User: What is the target, and where does the binder sit?

Expert: It is a bacterial JAB domain-containing protein, possibly just one domain of it. The binder, a nanobody, sits on a patch of helices and loops mixing hydrophobic and acidic residues. All structures and outcomes here are computed, and none comes from an assay.

User: These are the sequences, numbered sequentially along each chain rather than by an antibody scheme.

Target: MKDLFDYYEGEQERCGLIIDGAIFETPNVHPDPKEGFEIDAADVVRYIDQIEGIWHTHPGASSVLSGADKAYMEMWPDVSHFIVGLEGITEYKVENGVVLDANHIPR

Starting nanobody: EVQLVESGGGTVQPGGSLRLSCEVSGTDFKIYMMGWDRQAPGKQRELVATIFFRGSTKYADSVKGRFAISRDKDKNTVYLEMNNLKPEDTAVYYCDVKYFDFETEEEYDSWGQGTQVTVSS

Modelled complex:
């Protein structure tokens, strides 16, 4: 997952999927992509049996989840969630409806 | 477009059990989330239980440990096993699904007509 650092650039949140260990970027379809991310439902559903993770970037900010990030993760509890921030990458998982820090990759 | 048909409601005494079913039918769709809502007289509709595509579940605090959601993917059917029923569980229970329609290439949130559950002393 260290390769997610390659996507940490620009002023807008970037996002995508992890499929078979590979990183795929998807368009951020959020109405305000500097402040949030959204992945088109068609992309998620097309690969739903193969998705291992969902990722997005926090331009200029840490890998700590926002309230919006937490709500999103609760809607997709069956995958790992990765946030790429200034200090590193934090992996979140959802267990019994609770979002938990699962791992952190510095720098 | 999909059609949702709930069944399994009825009247039981406190402490009793019921099993609700909801069968979803249609063409060219993919369900990625199924669940049950309920609405008691004079109250707002509330989420009861959700099952996600790979089987993760979520429950309202008021039903945890008493209700169990499950599904049969081959039949697009979701179930709610309700145990240790209380008068407070009296409501119309609605099956709720989120699905993607491959013809319109849009996602939809749909619900059924509801099934009455009555828990009376």
């Amino acid at each position: 997952m260290k390769d997610l650092f390659d996507y940490y650039e620009g002023e807008q949140e970037r996002c995508g999927l992890i499929i078979d260990g590979a990183i795929f970027e998807t368009p951020n379809v959020h109405p305000d992509p500097k402040e949030g991310f959204e992945i088109d439902a068609a992309d998620v559903v097309r690969y739903i049996d193969q998705i291992e993770g969902i990722w997005h970037t926090h331009p200029g900010a840490s890998s700590v989840l926002s309230g919006a990030d937490k709500a999103y993760m609760e809607m997709w509890p069956d995958v790992s969630h990765f946030i790429v921030g200034l200090e590193g990458i934090t992996e979140y998982k959802v267990e019994n409806g609770v979002v938990l820090d699962a791992n952190h990759i510095p720098r | 477009e999909v059609q949702l048909v709930e069944s399994g409601g009825g009247t039981v005494q406190p402490g009793g059990s019921l099993r609700l079913s909801c069968e979803v039918s249609g063409t060219d769709f993919k369900i990625y989330m199924m669940g049950w809502d309920r609405q008691a007289p004079g109250k707002q509709r509330e989420l009861v239980a959700t099952i996600f595509f790979r089987g993760s579940t979520k429950y309202a605090d008021s039903v945890k440990g008493r209700f169990a959601i499950s599904r049969d993917k081959d039949k697009n059917t979701v179930y709610l096993e309700m145990n240790n029923l209380k008068p407070e569980d009296t409501a119309v229970y609605y099956c709720d699904v989120k699905y993607f329609d491959f013809e319109t290439e849009e996602e939809y949130d749909s619900w059924g007509q509801g099934t009455q559950v009555t828990v009376s002393s």

What touches what?

Expert: The nanobody's CDR1 and CDR3 loops cover the target's helical Ala41, Ala42, Val45 and Met75, and its Lys30 forms a salt bridge with the target's Asp49. CDR2 reaches Met75 and the target's loops, at Ile48, Asp49, Ile51, Pro77 and Asp78.

User: Each step mutates the nanobody and is compared with the incumbent, the best design so far. With Arg54→Tyr and Phe100→Leu, does it become less sticky?

Expert: Yes, it is predicted to be far less sticky. In CDR2, Arg54 hydrogen-bonds to the target's backbone at Ile48, Asp49 and Ile51, while its own backbone bonds to Asp78. In CDR3, Phe100 rests on Ala42 and Val45. The variant has no reliable placement, and either mutation could be responsible.

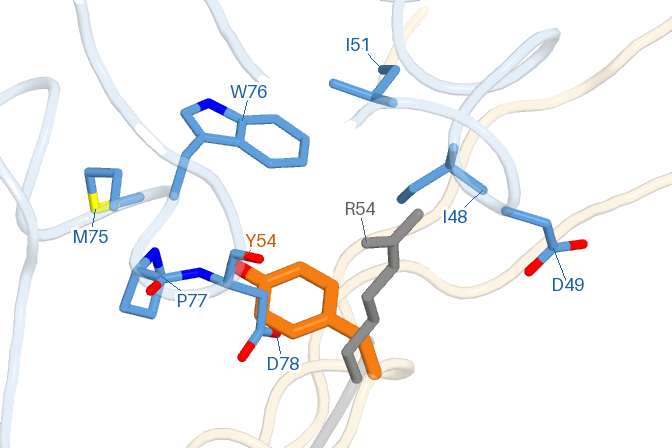
Arg54→Tyr overlaid on the earlier pose near Ile48, Asp49 and Ile51, with the old side chain gray, the new orange and the target blue. The close-ups each come from a single predicted structure, whose polar contacts are dashed; the text follows the consensus of the predictions, so the two can differ.

User: Predict the effect of Phe52→Asp on complex formation.

Expert: It is predicted to be strongly disfavoured. Phe52, in CDR2, lies against the target's Met75 and Pro77, and the variant finds no convincing pose. A small, charged side chain probably suits that greasy surface poorly.

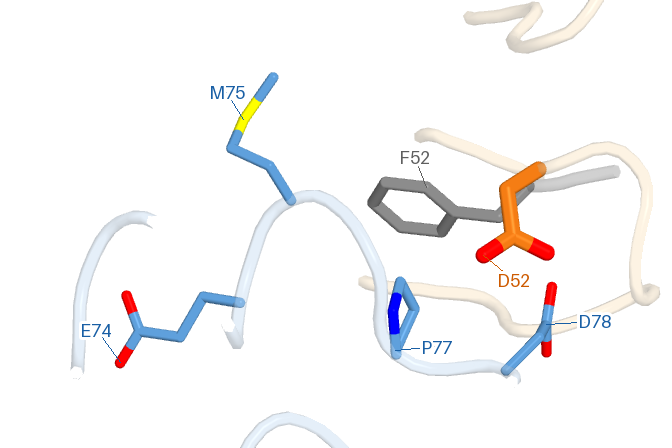
Phe52→Asp overlaid on the earlier pose near Met75 and Pro77.

User: Sort Ser56→Leu: stronger binder, weaker binder or no change?

Expert: A weaker binder, by prediction, with an uncertain pose. Ser56, in CDR2, touches the target's Pro77 and bonds to Asp78 through both side chain and backbone. Leucine lacks the hydroxyl, which may explain the loss.

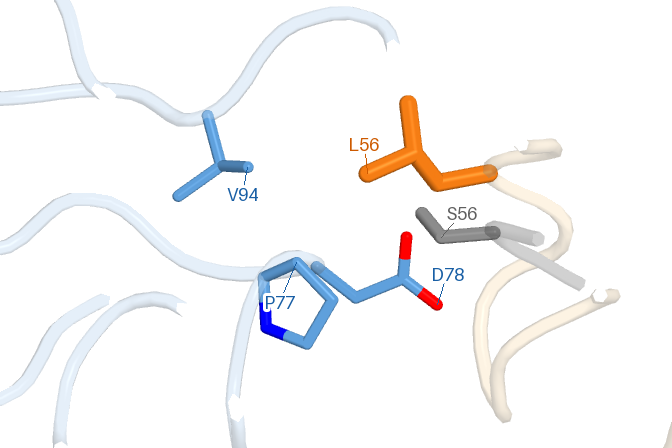
Ser56→Leu beside Pro77 and Asp78.

User: If Tyr32→Ile and Arg54→Asn are made, does binding suffer?

Expert: Yes, predicted binding suffers badly, and no dependable pose emerges. The pair removes CDR1's ring from the target's Val45 and Trp76 along with the arginine's hydrogen-bonding group, so this step cannot apportion blame.

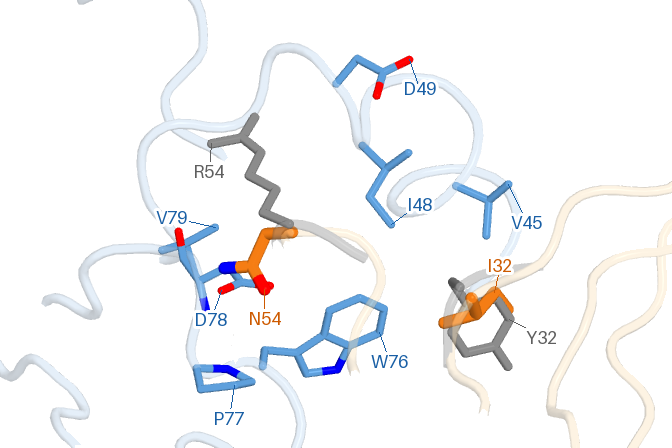
Tyr32→Ile and Arg54→Asn overlaid on the earlier pose near Val45, Ile48, Asp49 and Trp76.

User: Is it less sticky with Phe52→Thr and Lys58→Phe?

Expert: Yes, less sticky as modelled, and its position is unclear. Lys58, in CDR2, only grazes the target's Glu74, so losing Phe52's cover over Met75 and Pro77 is the likelier cause, though neither mutation is isolated.

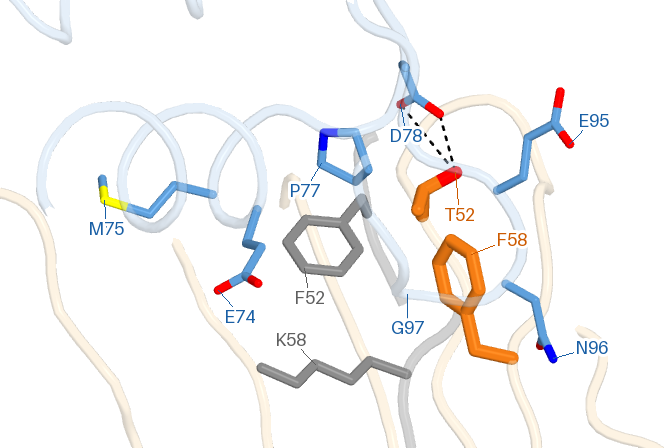
Phe52→Thr and Lys58→Phe near Glu74, Met75 and Pro77.

User: What does Arg54→Asn alone do to complex formation?

Expert: It is predicted to be heavily disfavoured, with no settled pose, so this mutation does harm without Tyr32→Ile. Asparagine can donate hydrogen bonds, but probably lacks the reach and positive charge that suit this acidic loop.

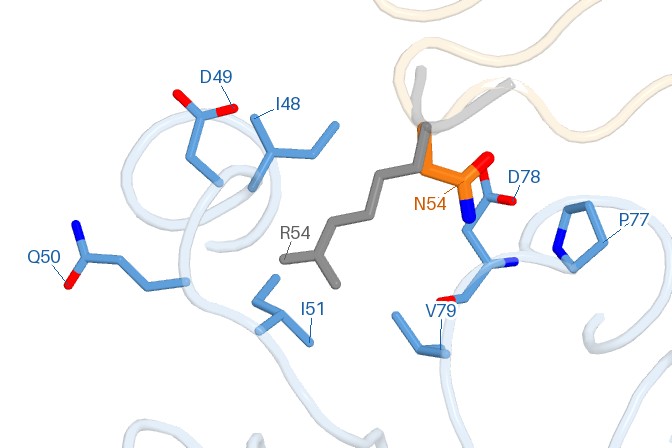
Arg54→Asn overlaid on the earlier pose near Ile48, Asp49, Ile51 and Asp78.

User: Is Gly55→Arg stronger, weaker or unchanged?

Expert: About unchanged in predicted strength, so the starting design stays. Both residues merely brush the target's Asp78 from CDR2, and the added charge makes no salt bridge.

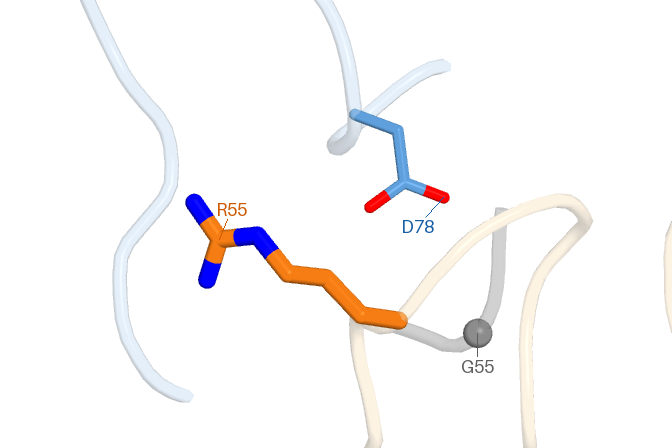
Gly55→Arg beside Asp78.

User: Would binding suffer with Met33→Ile?

Expert: No, predicted binding improves, making this the incumbent. Met33, in CDR1, presses on the target's Met75, which isoleucine hardly reaches. Elsewhere, Tyr32 gains contact with the target's Ile48, Phe100 with Ala41, and Phe102 with Val45, while Ser56 loses its backbone bond to Asp78. The benefit may come from a slight reseating of the nanobody.

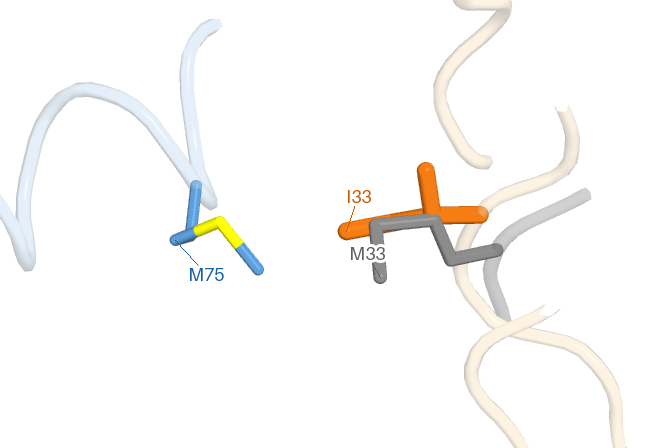
Met33→Ile beside Met75.

User: On that background, does Arg54→Tyr make it less sticky?

Expert: Yes, far less sticky in the prediction, with no trustworthy placement. The incumbent's arginine bonds to the target's backbone at Asp49 and Ile51. A rigid, neutral ring presumably cannot imitate its flexible, branched donor group.

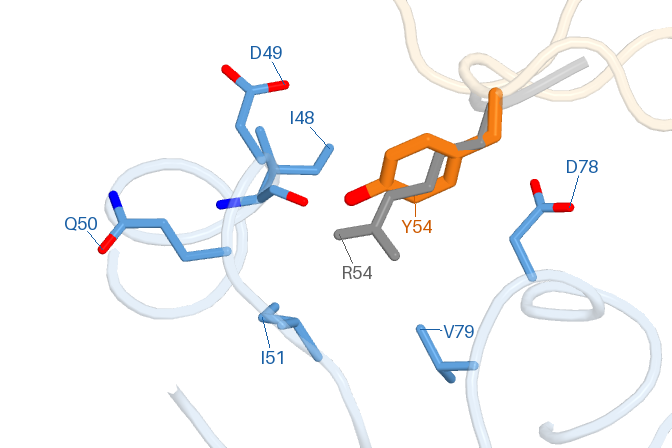
Arg54→Tyr overlaid on the earlier pose near Asp49, Ile51 and Asp78.

User: How does Ser56→Pro affect complex formation?

Expert: It is predicted to be strongly disfavoured, and the pose becomes unreliable. Like leucine, proline has no hydroxyl for the target's Asp78, and its constrained backbone may also distort CDR2.

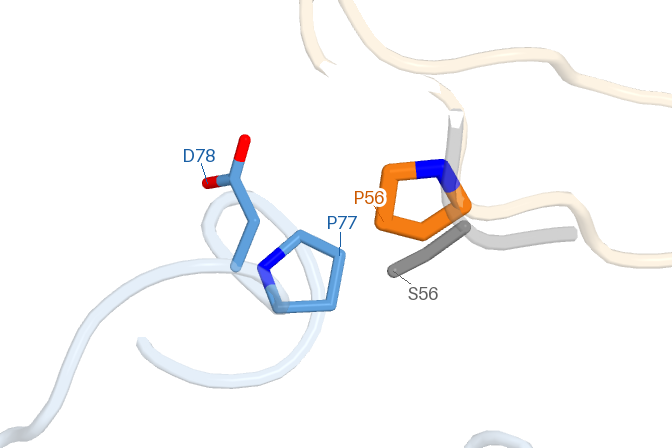
Ser56→Pro beside Pro77 and Asp78.

User: Which bin for Ile33→Tyr: stronger, weaker or no change?

Expert: Essentially no predicted change, so Ile33 stays. Tyrosine restores close contact with the target's Met75, suggesting that contact from this position is not decisive.

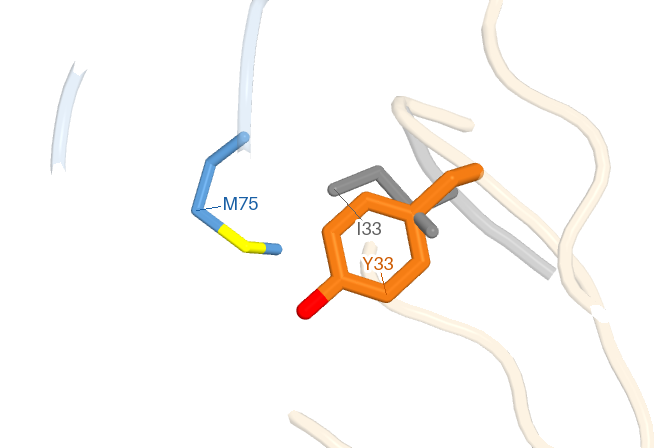
Ile33→Tyr beside Met75.

User: Do Tyr32→Leu and Phe53→Tyr together hurt binding?

Expert: No, binding is predicted to improve, and both carry forward. Leu32 only skims the target's Val45 and Ile48 and leaves Trp76. In CDR2, Tyr53 keeps phenylalanine's contact with Ile48, and adds packing and a hydrogen bond to Asp49. Arg54 loses its bonds to Asp49's backbone and to Asp78. The new hydroxyl plausibly helps, but neither mutation can be credited separately.

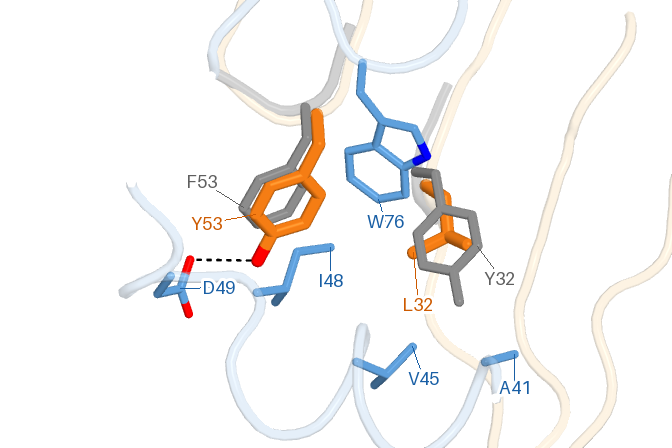
Tyr32→Leu and Phe53→Tyr near Val45, Ile48, Asp49 and Trp76.

User: Does Tyr53→His leave it less sticky?

Expert: Yes, it is modelled as less sticky. Histidine still touches the target's Ile48 and bonds to Asp49, but no longer packs against Asp49. Arg54 even recovers the bonds it just lost, so the larger ring's fit seems to matter more than extra hydrogen bonds.

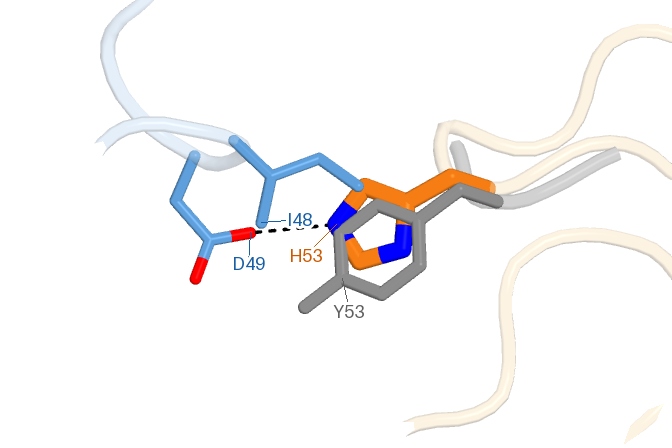
Tyr53→His beside Ile48 and Asp49.

User: Predict complex formation with Gly55→Asn and Phe100→Leu.

Expert: It is predicted to be greatly disfavoured. Asn55, like glycine, scarcely meets the target's Asp78, while Leu100 keeps Ala41 and Val45 but loses Ala42. Reduced helix coverage is a suspect, though that small change does not fully explain the drop, and the mutations are not separated.

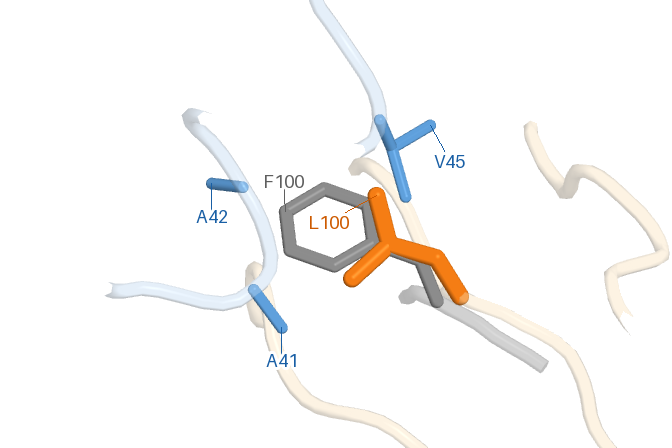
Phe100→Leu beside Ala41, Ala42 and Val45.

User: Is Phe100→Lys a stronger binder, a weaker one or the same?

Expert: A much weaker predicted binder, with no credible pose. The target's Ala41, Ala42 and Val45 form a nonpolar surface that probably suits a broad ring better than a thin, charged chain.

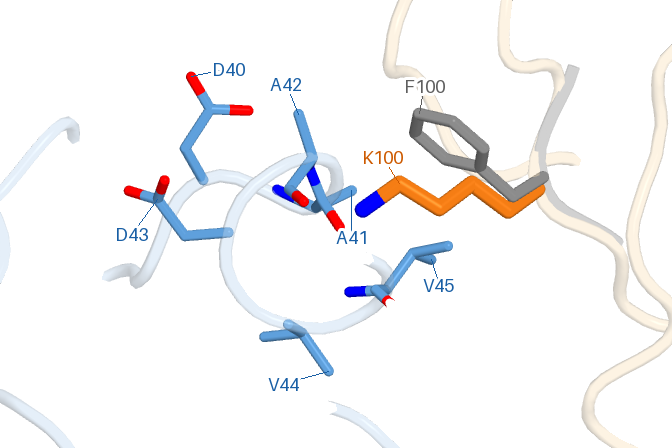
Phe100→Lys overlaid on the earlier pose near Ala41, Ala42 and Val45.

User: If Phe52→Tyr is made, does binding suffer?

Expert: No, predicted binding holds about steady, and Phe52 stays. Either ring covers the target's Met75 and Pro77, and the hydroxyl finds no partner.

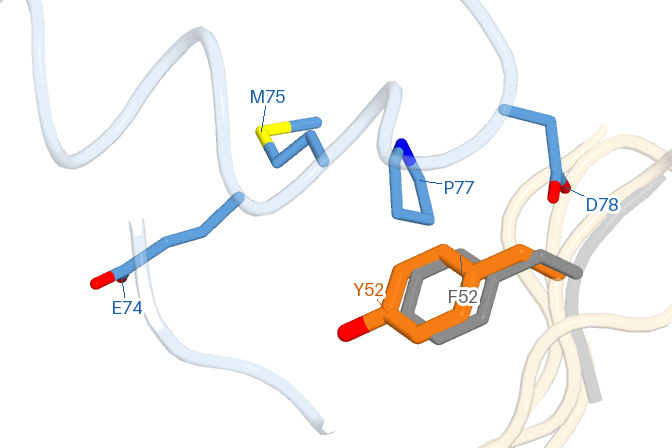
Phe52→Tyr beside Met75 and Pro77.

User: Is it less sticky with both Phe52→Tyr and Glu107→Ile?

Expert: No, about equally sticky by prediction, so neither is kept. Tyr52 again covers the target's Met75 and Pro77. In CDR3, isoleucine touches Ala41 as glutamate does, suggesting the charge there matters little.

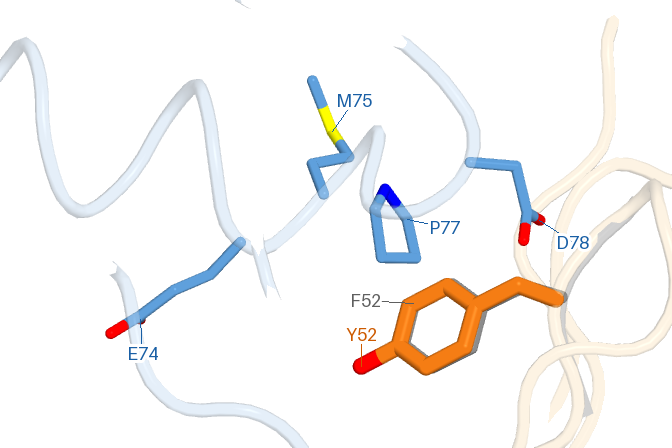
Phe52→Tyr near Glu74, Met75 and Pro77.

User: What does Lys30→Leu do to complex formation?

Expert: It is predicted to be favoured, and the mutation is kept. In the incumbent, CDR1's Lys30 touches the target's Val45 but no longer has its initial salt bridge to Asp49. Leucine contacts both Val45 and Ile48, probably a better match for these hydrophobic neighbours.

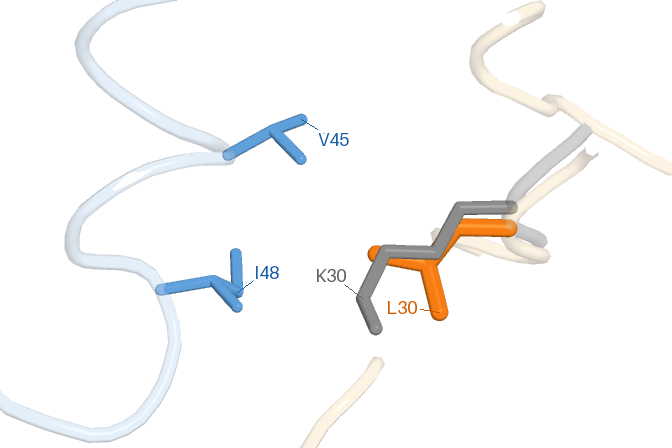
Lys30→Leu beside Val45 and Ile48.

User: Which design comes out best?

Expert: The one carrying Lys30→Leu, Tyr32→Leu, Met33→Ile and Phe53→Tyr. It is predicted to bind far better than the start, with moderate confidence in the interface.

Final nanobody: EVQLVESGGGTVQPGGSLRLSCEVSGTDFLILIMGWDRQAPGKQRELVATIFYRGSTKYADSVKGRFAISRDKDKNTVYLEMNNLKPEDTAVYYCDVKYFDFETEEEYDSWGQGTQVTVSS

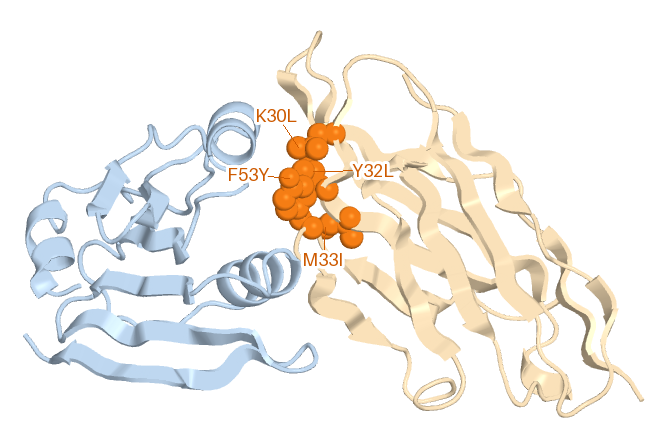
The final complex, with the target pale blue, the nanobody pale orange and its mutated side chains as orange spheres.

User: What does this target want from a binder?

Expert: The predictions favor hydrophobic cover beside a few well-placed polar groups. The nanobody's Phe100 spans the target's Ala41, Ala42 and Val45, supported by Phe102 on Val45 and Leu30 on Val45 and Ile48. Position 52 needs an aromatic ring over Met75 and Pro77, with phenylalanine and tyrosine about equal. Tyr53 suits Ile48 and Asp49, Arg54 bonds to the backbone at Ile48 and Ile51, and Ser56 offers a small hydroxyl to Asp78. Isoleucine or tyrosine serves at 33.

The predictions argue against aspartate at 52, histidine at 53, tyrosine or asparagine at 54, leucine or proline at 56, and lysine at 100. Leucine at 100 is also suspect, though it appears only alongside other mutations.